# Editing a minibinder against a Sphingobium DUF4440 protein

The binder covers a surface of the Sphingobium DUF4440 domain-containing protein where a helix meets neighbouring strands and loops, mixing hydrophobic and charged side chains. All structures are computer models, and binding effects are predicted from them rather than measured.

Target: MMQDLETMLEQRGGERRAALIAQDRHALEDLLADDLIHVHASGAVQNKGEFLTYALEVMRFVDIAQHEAAVRPAGDNGAIVSGAVTTSLMRRATGEQLTSRTFATQVWRRESGGLWRQVAYHATRLP

Starting binder: MSFSSDNPILQEIDRRISAYERSGKPIPAAELKEIADEALSAYIVDGLRDEARALLERAKRVAGR

The 65-residue binder docks mainly through its second helix. Each candidate edits the baseline, the best binder so far.

## Candidate 1: I44E

Binder I44, in helix 2, packs against target H40, Q46 and Y54 and hydrogen-bonds to the S42 backbone. With glutamate, the predicted grip loosens sharply. No reliable pose emerges, probably because burying a charge here is costly.

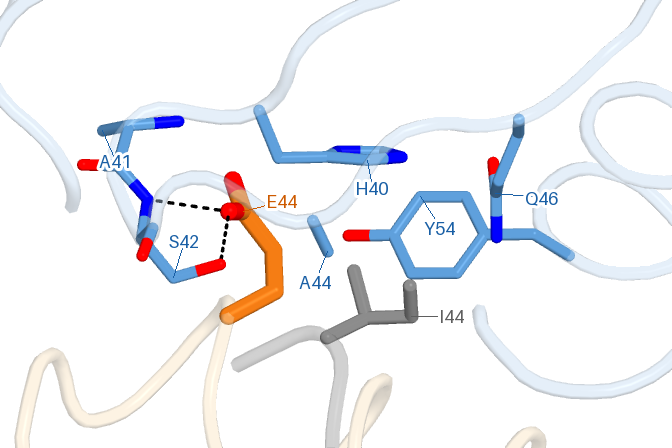
I44E near target H40, S42, Q46 and Y54, with the old side chain gray, the new one orange and target residues blue. The close-ups each come from a single predicted structure, whose polar contacts are dashed; some don't hold up in repeat predictions, and the text doesn't count them.

## Candidate 2: I44V

Valine shortens the same isoleucine by one carbon. Its predicted association is favored over the baseline. V44 keeps target H40, Y54 and the S42 bond while trading Q46 for A44, suggesting a better fit for the smaller branch. I44V is carried forward.

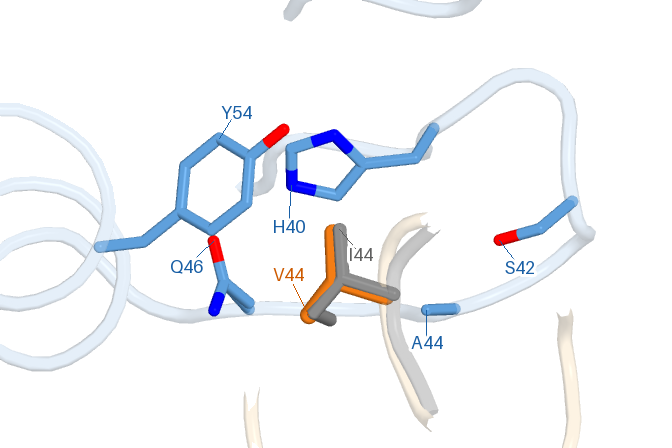
I44V among target H40, S42, A44, Q46 and Y54.

## Candidate 3: S23A, D37H, Y43R

Binder S23, in helix 1, has no steady contact; in helix 2, D37 rests on target V58 and Y43 on target A44. Together, the edits confer greatly diminished predicted binding. The pose is uncertain, and no single edit can be blamed.

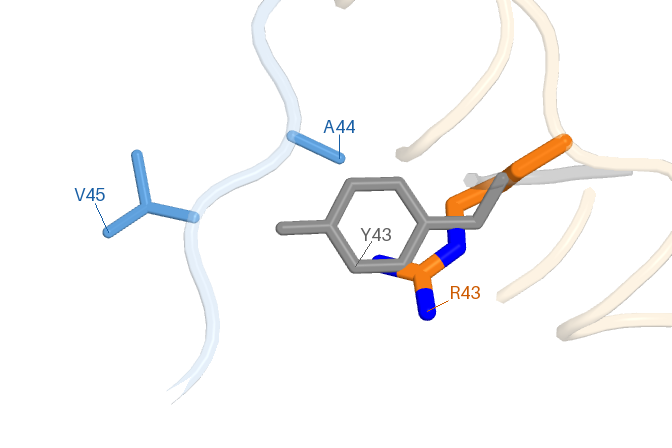
Y43R near target A44 and V45, with the variant laid onto the earlier pose.

## Candidate 4: Y43F, G47D

Binder Y43 lies against target A44, and the loop residue G47 grazes target S42. The modelled grip loosens greatly, with no dependable pose. Losing glycine's flexibility could strain the loop, but the missing hydroxyl may also matter.

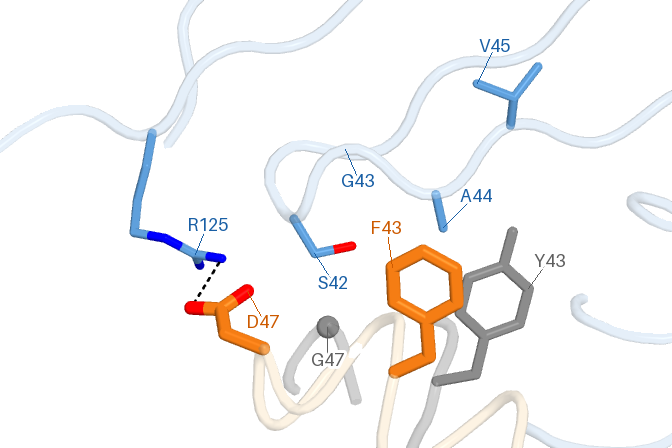
Y43F and G47D near target S42, A44, V45 and R125.

## Candidate 5: D37L, L40E, V44I

Binder D37 touches target V58, L40 packs on Y54 and V58, and V44 sits against H40, A44 and Y54. The predicted association is disfavored, and the pose is unresolved. The variant restores the less favored isoleucine and brings charge to a hydrophobic patch; either could contribute.

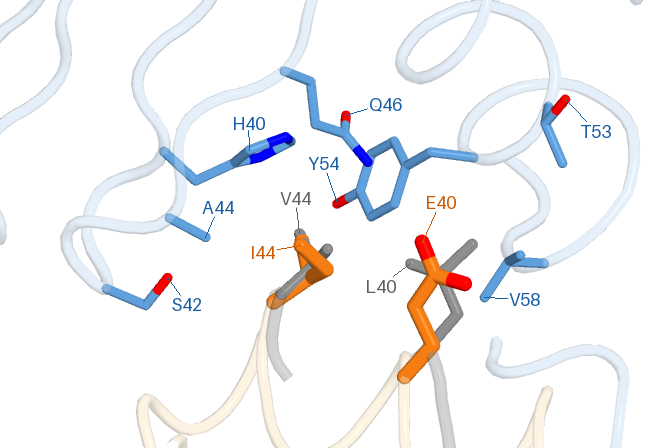
V44I and L40E near target H40, A44, Y54 and V58.

## Candidate 6: I9L

Binder I9, in helix 1, leans on target R91. Leucine confers essentially no change in predicted binding. It makes the same contact, so branching seems unimportant here. The baseline stays.

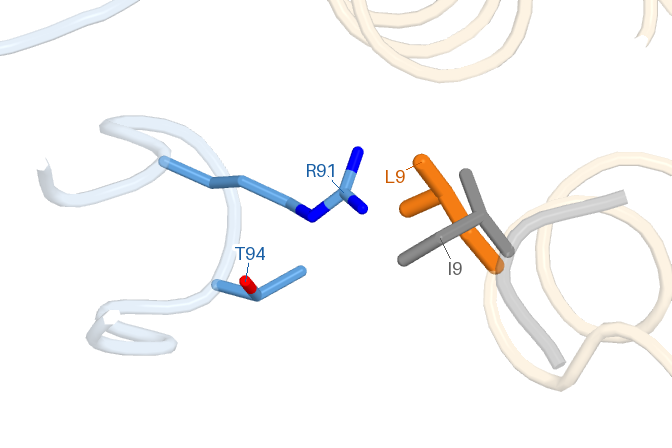
I9L beside target R91 and T94.

## Candidate 7: E34S, L40M

In helix 2, binder E34 has no steady partner, while L40 packs on target Y54 and V58. The predicted grip tightens. S34 still makes no lasting contact, but M40 adds target T53, so methionine's reach plausibly helps, though neither edit is isolated.

Elsewhere, binder Y43 gains a hydrogen bond to the target V45 backbone, S41 loses its backbone bond to target R91, and D37 nears the like-charged target E57. Both edits are carried forward.

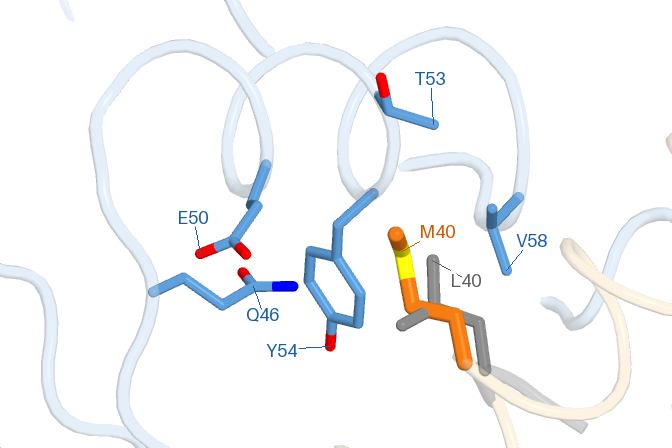
L40M beside target T53, Y54 and V58.

## Candidate 8: I9L, E38M, Y43E

Binder I9 contacts target R91, E38 packs on A93, and Y43 touches A44 and bonds to the V45 backbone. The modelled association is favored over the baseline. L9 now only brushes target R91 and T94, and E43 skims S42 and A44. M38 stays on target A93, where a nonpolar chain may suit better than a carboxylate, though the credit cannot be divided. All three edits join the baseline.

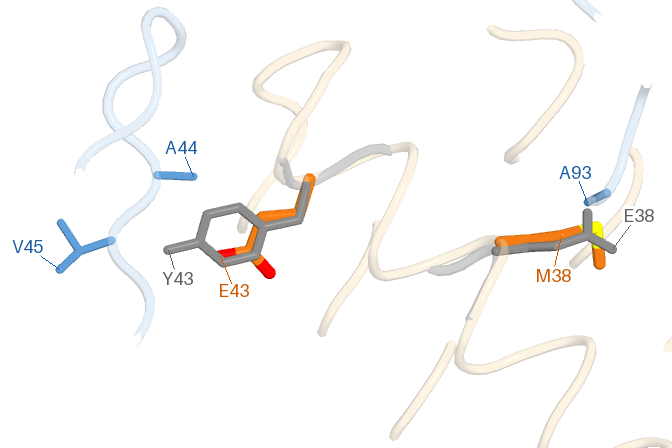
Y43E and E38M near target A44, V45 and A93.

## Candidate 9: E43N, V45W

Binder E43 skims target S42 and A44, while V45, in helix 2, packs on M59 and R91. The pair confers much weaker predicted binding. N43 keeps the same light contacts, but W45 lies against target L89, L98, T99 and S100 instead. The indole may be too large for valine's site.

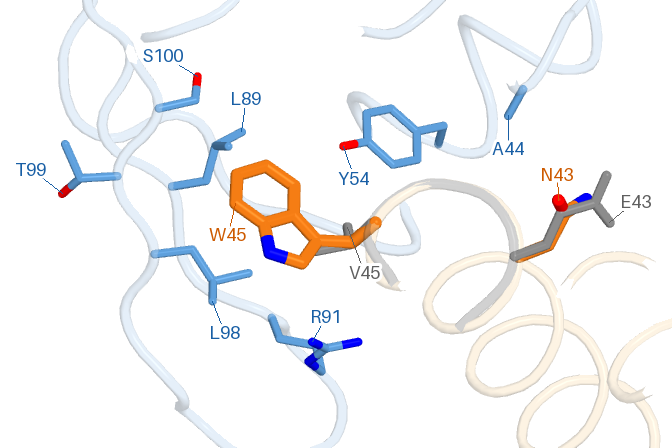
V45W and E43N with target A44, L89, R91, L98, T99 and S100.

## Candidate 10: K33A, D37S

Binder K33, in helix 2, forms a salt bridge with target E57, and D37 rests on V58. The computed grip loosens sharply, leaving no trustworthy pose. Alanine cannot make that salt bridge, a plausible cause, although serine may contribute.

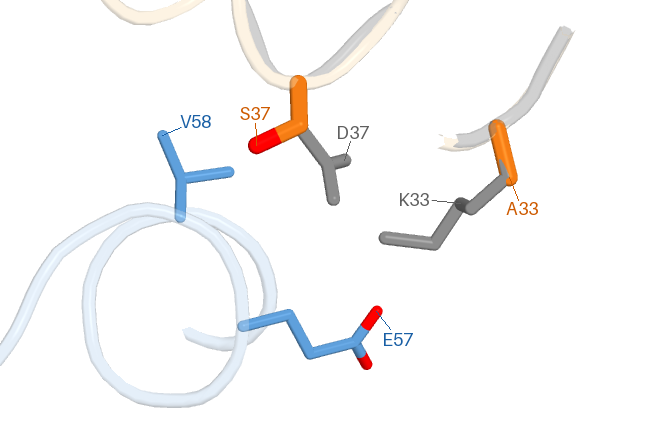
D37S and K33A near target E57 and V58, with the variant laid onto the earlier pose.

## Candidate 11: M40E, V45M

Binder M40 covers target T53, Y54 and V58, and V45 meets M59 and R91. The predicted association is strongly disfavored. E40 hydrogen-bonds to target Q46 but keeps only V58 from its old patch. M45 leaves target R91 and spreads over Y54, M59, L89 and L98.

Binder V44 loses target A44, while M38 gains T94 and S41 gains contacts with R91. These additions apparently cannot repay the disturbed central packing.

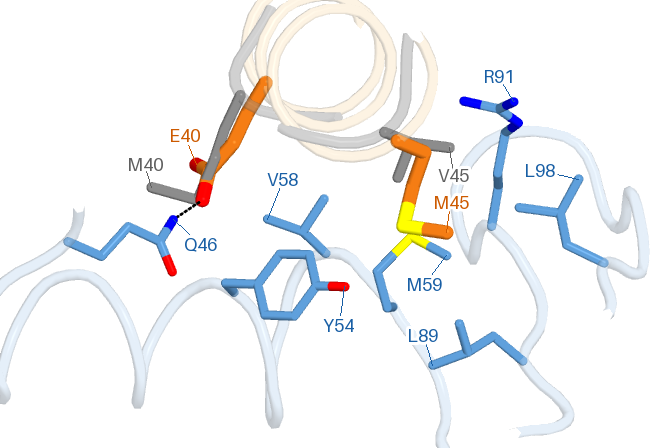
V45M and M40E among target Q46, Y54, V58, M59, L89 and L98.

## Candidate 12: M40A

This edit alone trims the methionine covering target T53, Y54 and V58. It confers greatly diminished predicted binding. Binder A40 reaches only target V58, which suggests that covering T53 and Y54 matters.

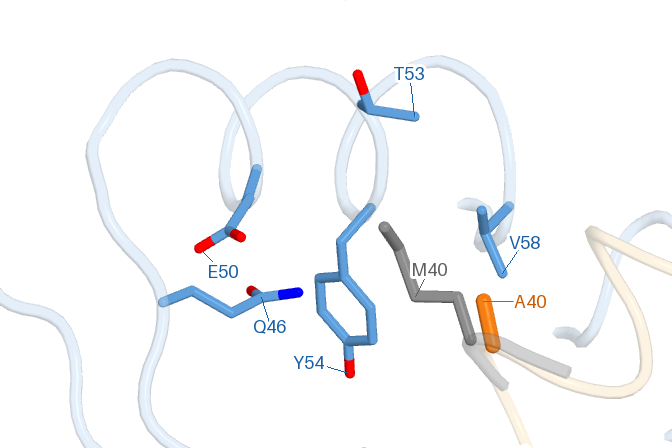
M40A beside target T53, Y54 and V58.

## Candidate 13: M38R

Binder M38 packs on target A93. With arginine, the modelled grip loosens greatly. R38 finds no steady partner and the pose shifts. A positive charge may be unwelcome on the loop bearing target R91.

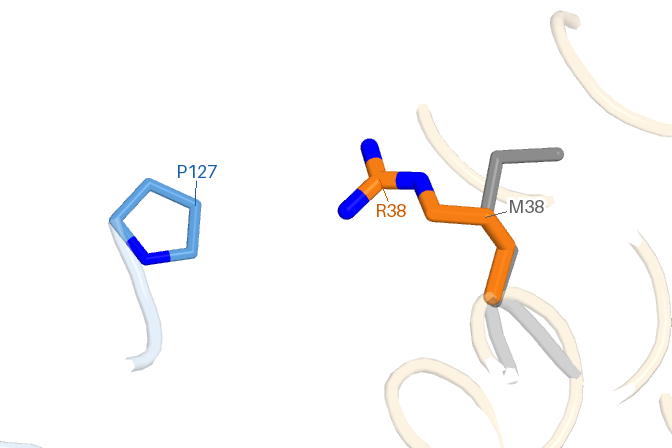
M38R and target P127, with the old binder laid onto the new pose.

## Candidate 14: L9T, D37K, E43D

Binder L9 brushes target R91 and T94, D37 rests on V58, and E43 skims S42 and A44. The predicted association is disfavored. T9 and D43 remain marginal, while K37 keeps target V58 and forms a salt bridge with E57. However, binder K33 loses its own bridge to E57 and M38 leaves target A93, so the new pairing seems merely to replace an existing one.

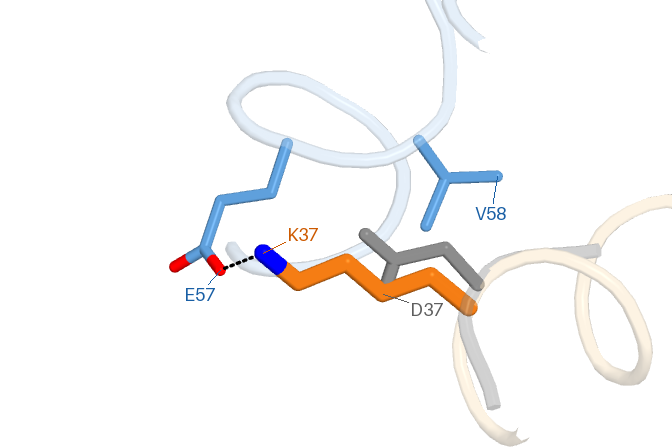
D37K beside target E57 and V58.

## Candidate 15: L9K

Binder L9 lightly touches target R91 and T94. Lysine confers diminished predicted binding. K9 forms a salt bridge with target E96 but presses against the positive R91, and binder M38 loses target A93. Repulsion and lost packing probably outweigh the bridge.

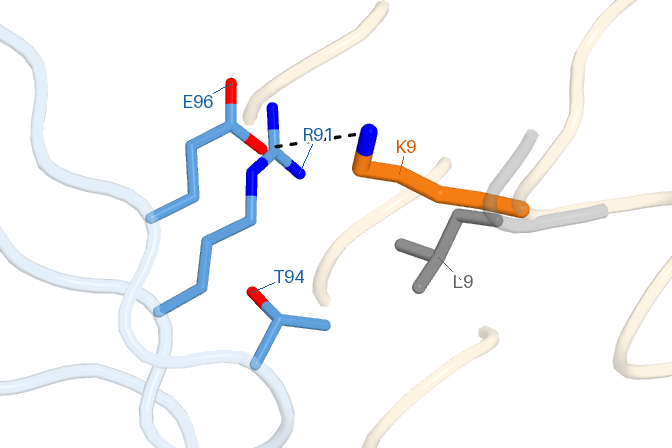
L9K near target R91, T94 and E96.

## Candidate 16: D37E

Binder D37 rests on target V58. With glutamate, the predicted grip loosens. E37 keeps that contact and lies near the negative target E57. Aspartate has also approached E57, so added repulsion from the longer chain is only a tentative explanation.

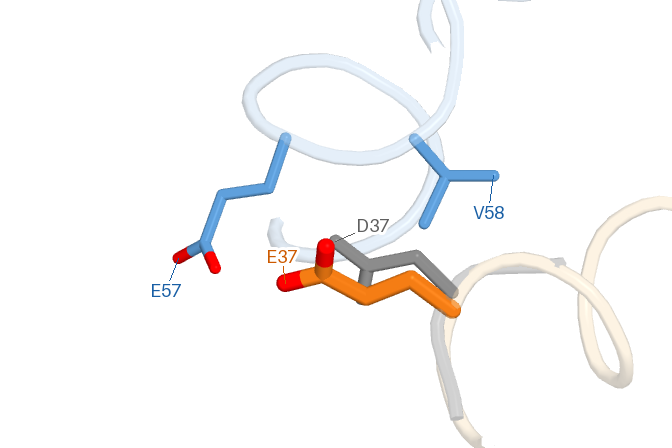
D37E beside target E57 and V58.

## The resulting design

Candidate 8 is the best overall, carrying I9L, E34S, E38M, L40M, Y43E and I44V. Its modelled interface is confident, and its predicted binding is far better than the starting binder's.

Final binder: MSFSSDNPLLQEIDRRISAYERSGKPIPAAELKSIADMAMSAEVVDGLRDEARALLERAKRVAGR

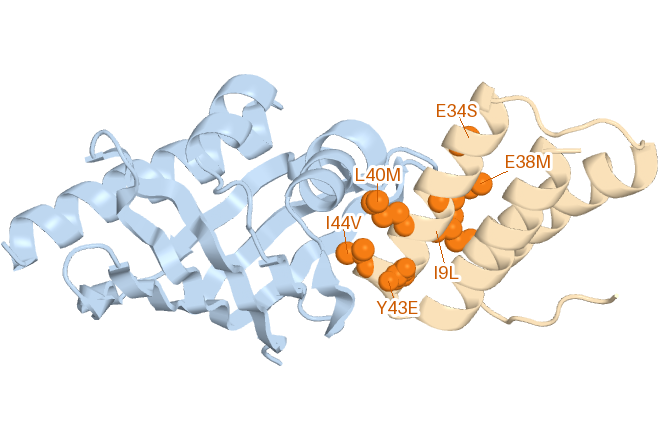
The final complex, with the target pale blue, the binder pale orange and side chains that differ from the start as orange spheres.

## What this target wants

The predictions favor hydrophobic side chains of well-matched size along binder helix 2. Position 40 suits a long one, such as methionine, across target T53, Y54 and V58. Position 44 suits a compact valine against target H40, A44 and Y54. Valine at 45, on target M59 and R91, and methionine at 38, on A93, complete the packing, although neither is tested alone as an improvement.

Around this core, the best model pairs binder K33 with target E57, rests D37 on V58, and engages R91 through S41 and D46.

The predictions disfavor glutamate at binder positions 37 and 44, alanine at 40, arginine at 38 and lysine at 9. Variants with glutamate at 40, larger residues at 45 or alanine at 33 also fare poorly, though always alongside other edits. New salt bridges bring no predicted gain in the variants where they come at the expense of existing contacts.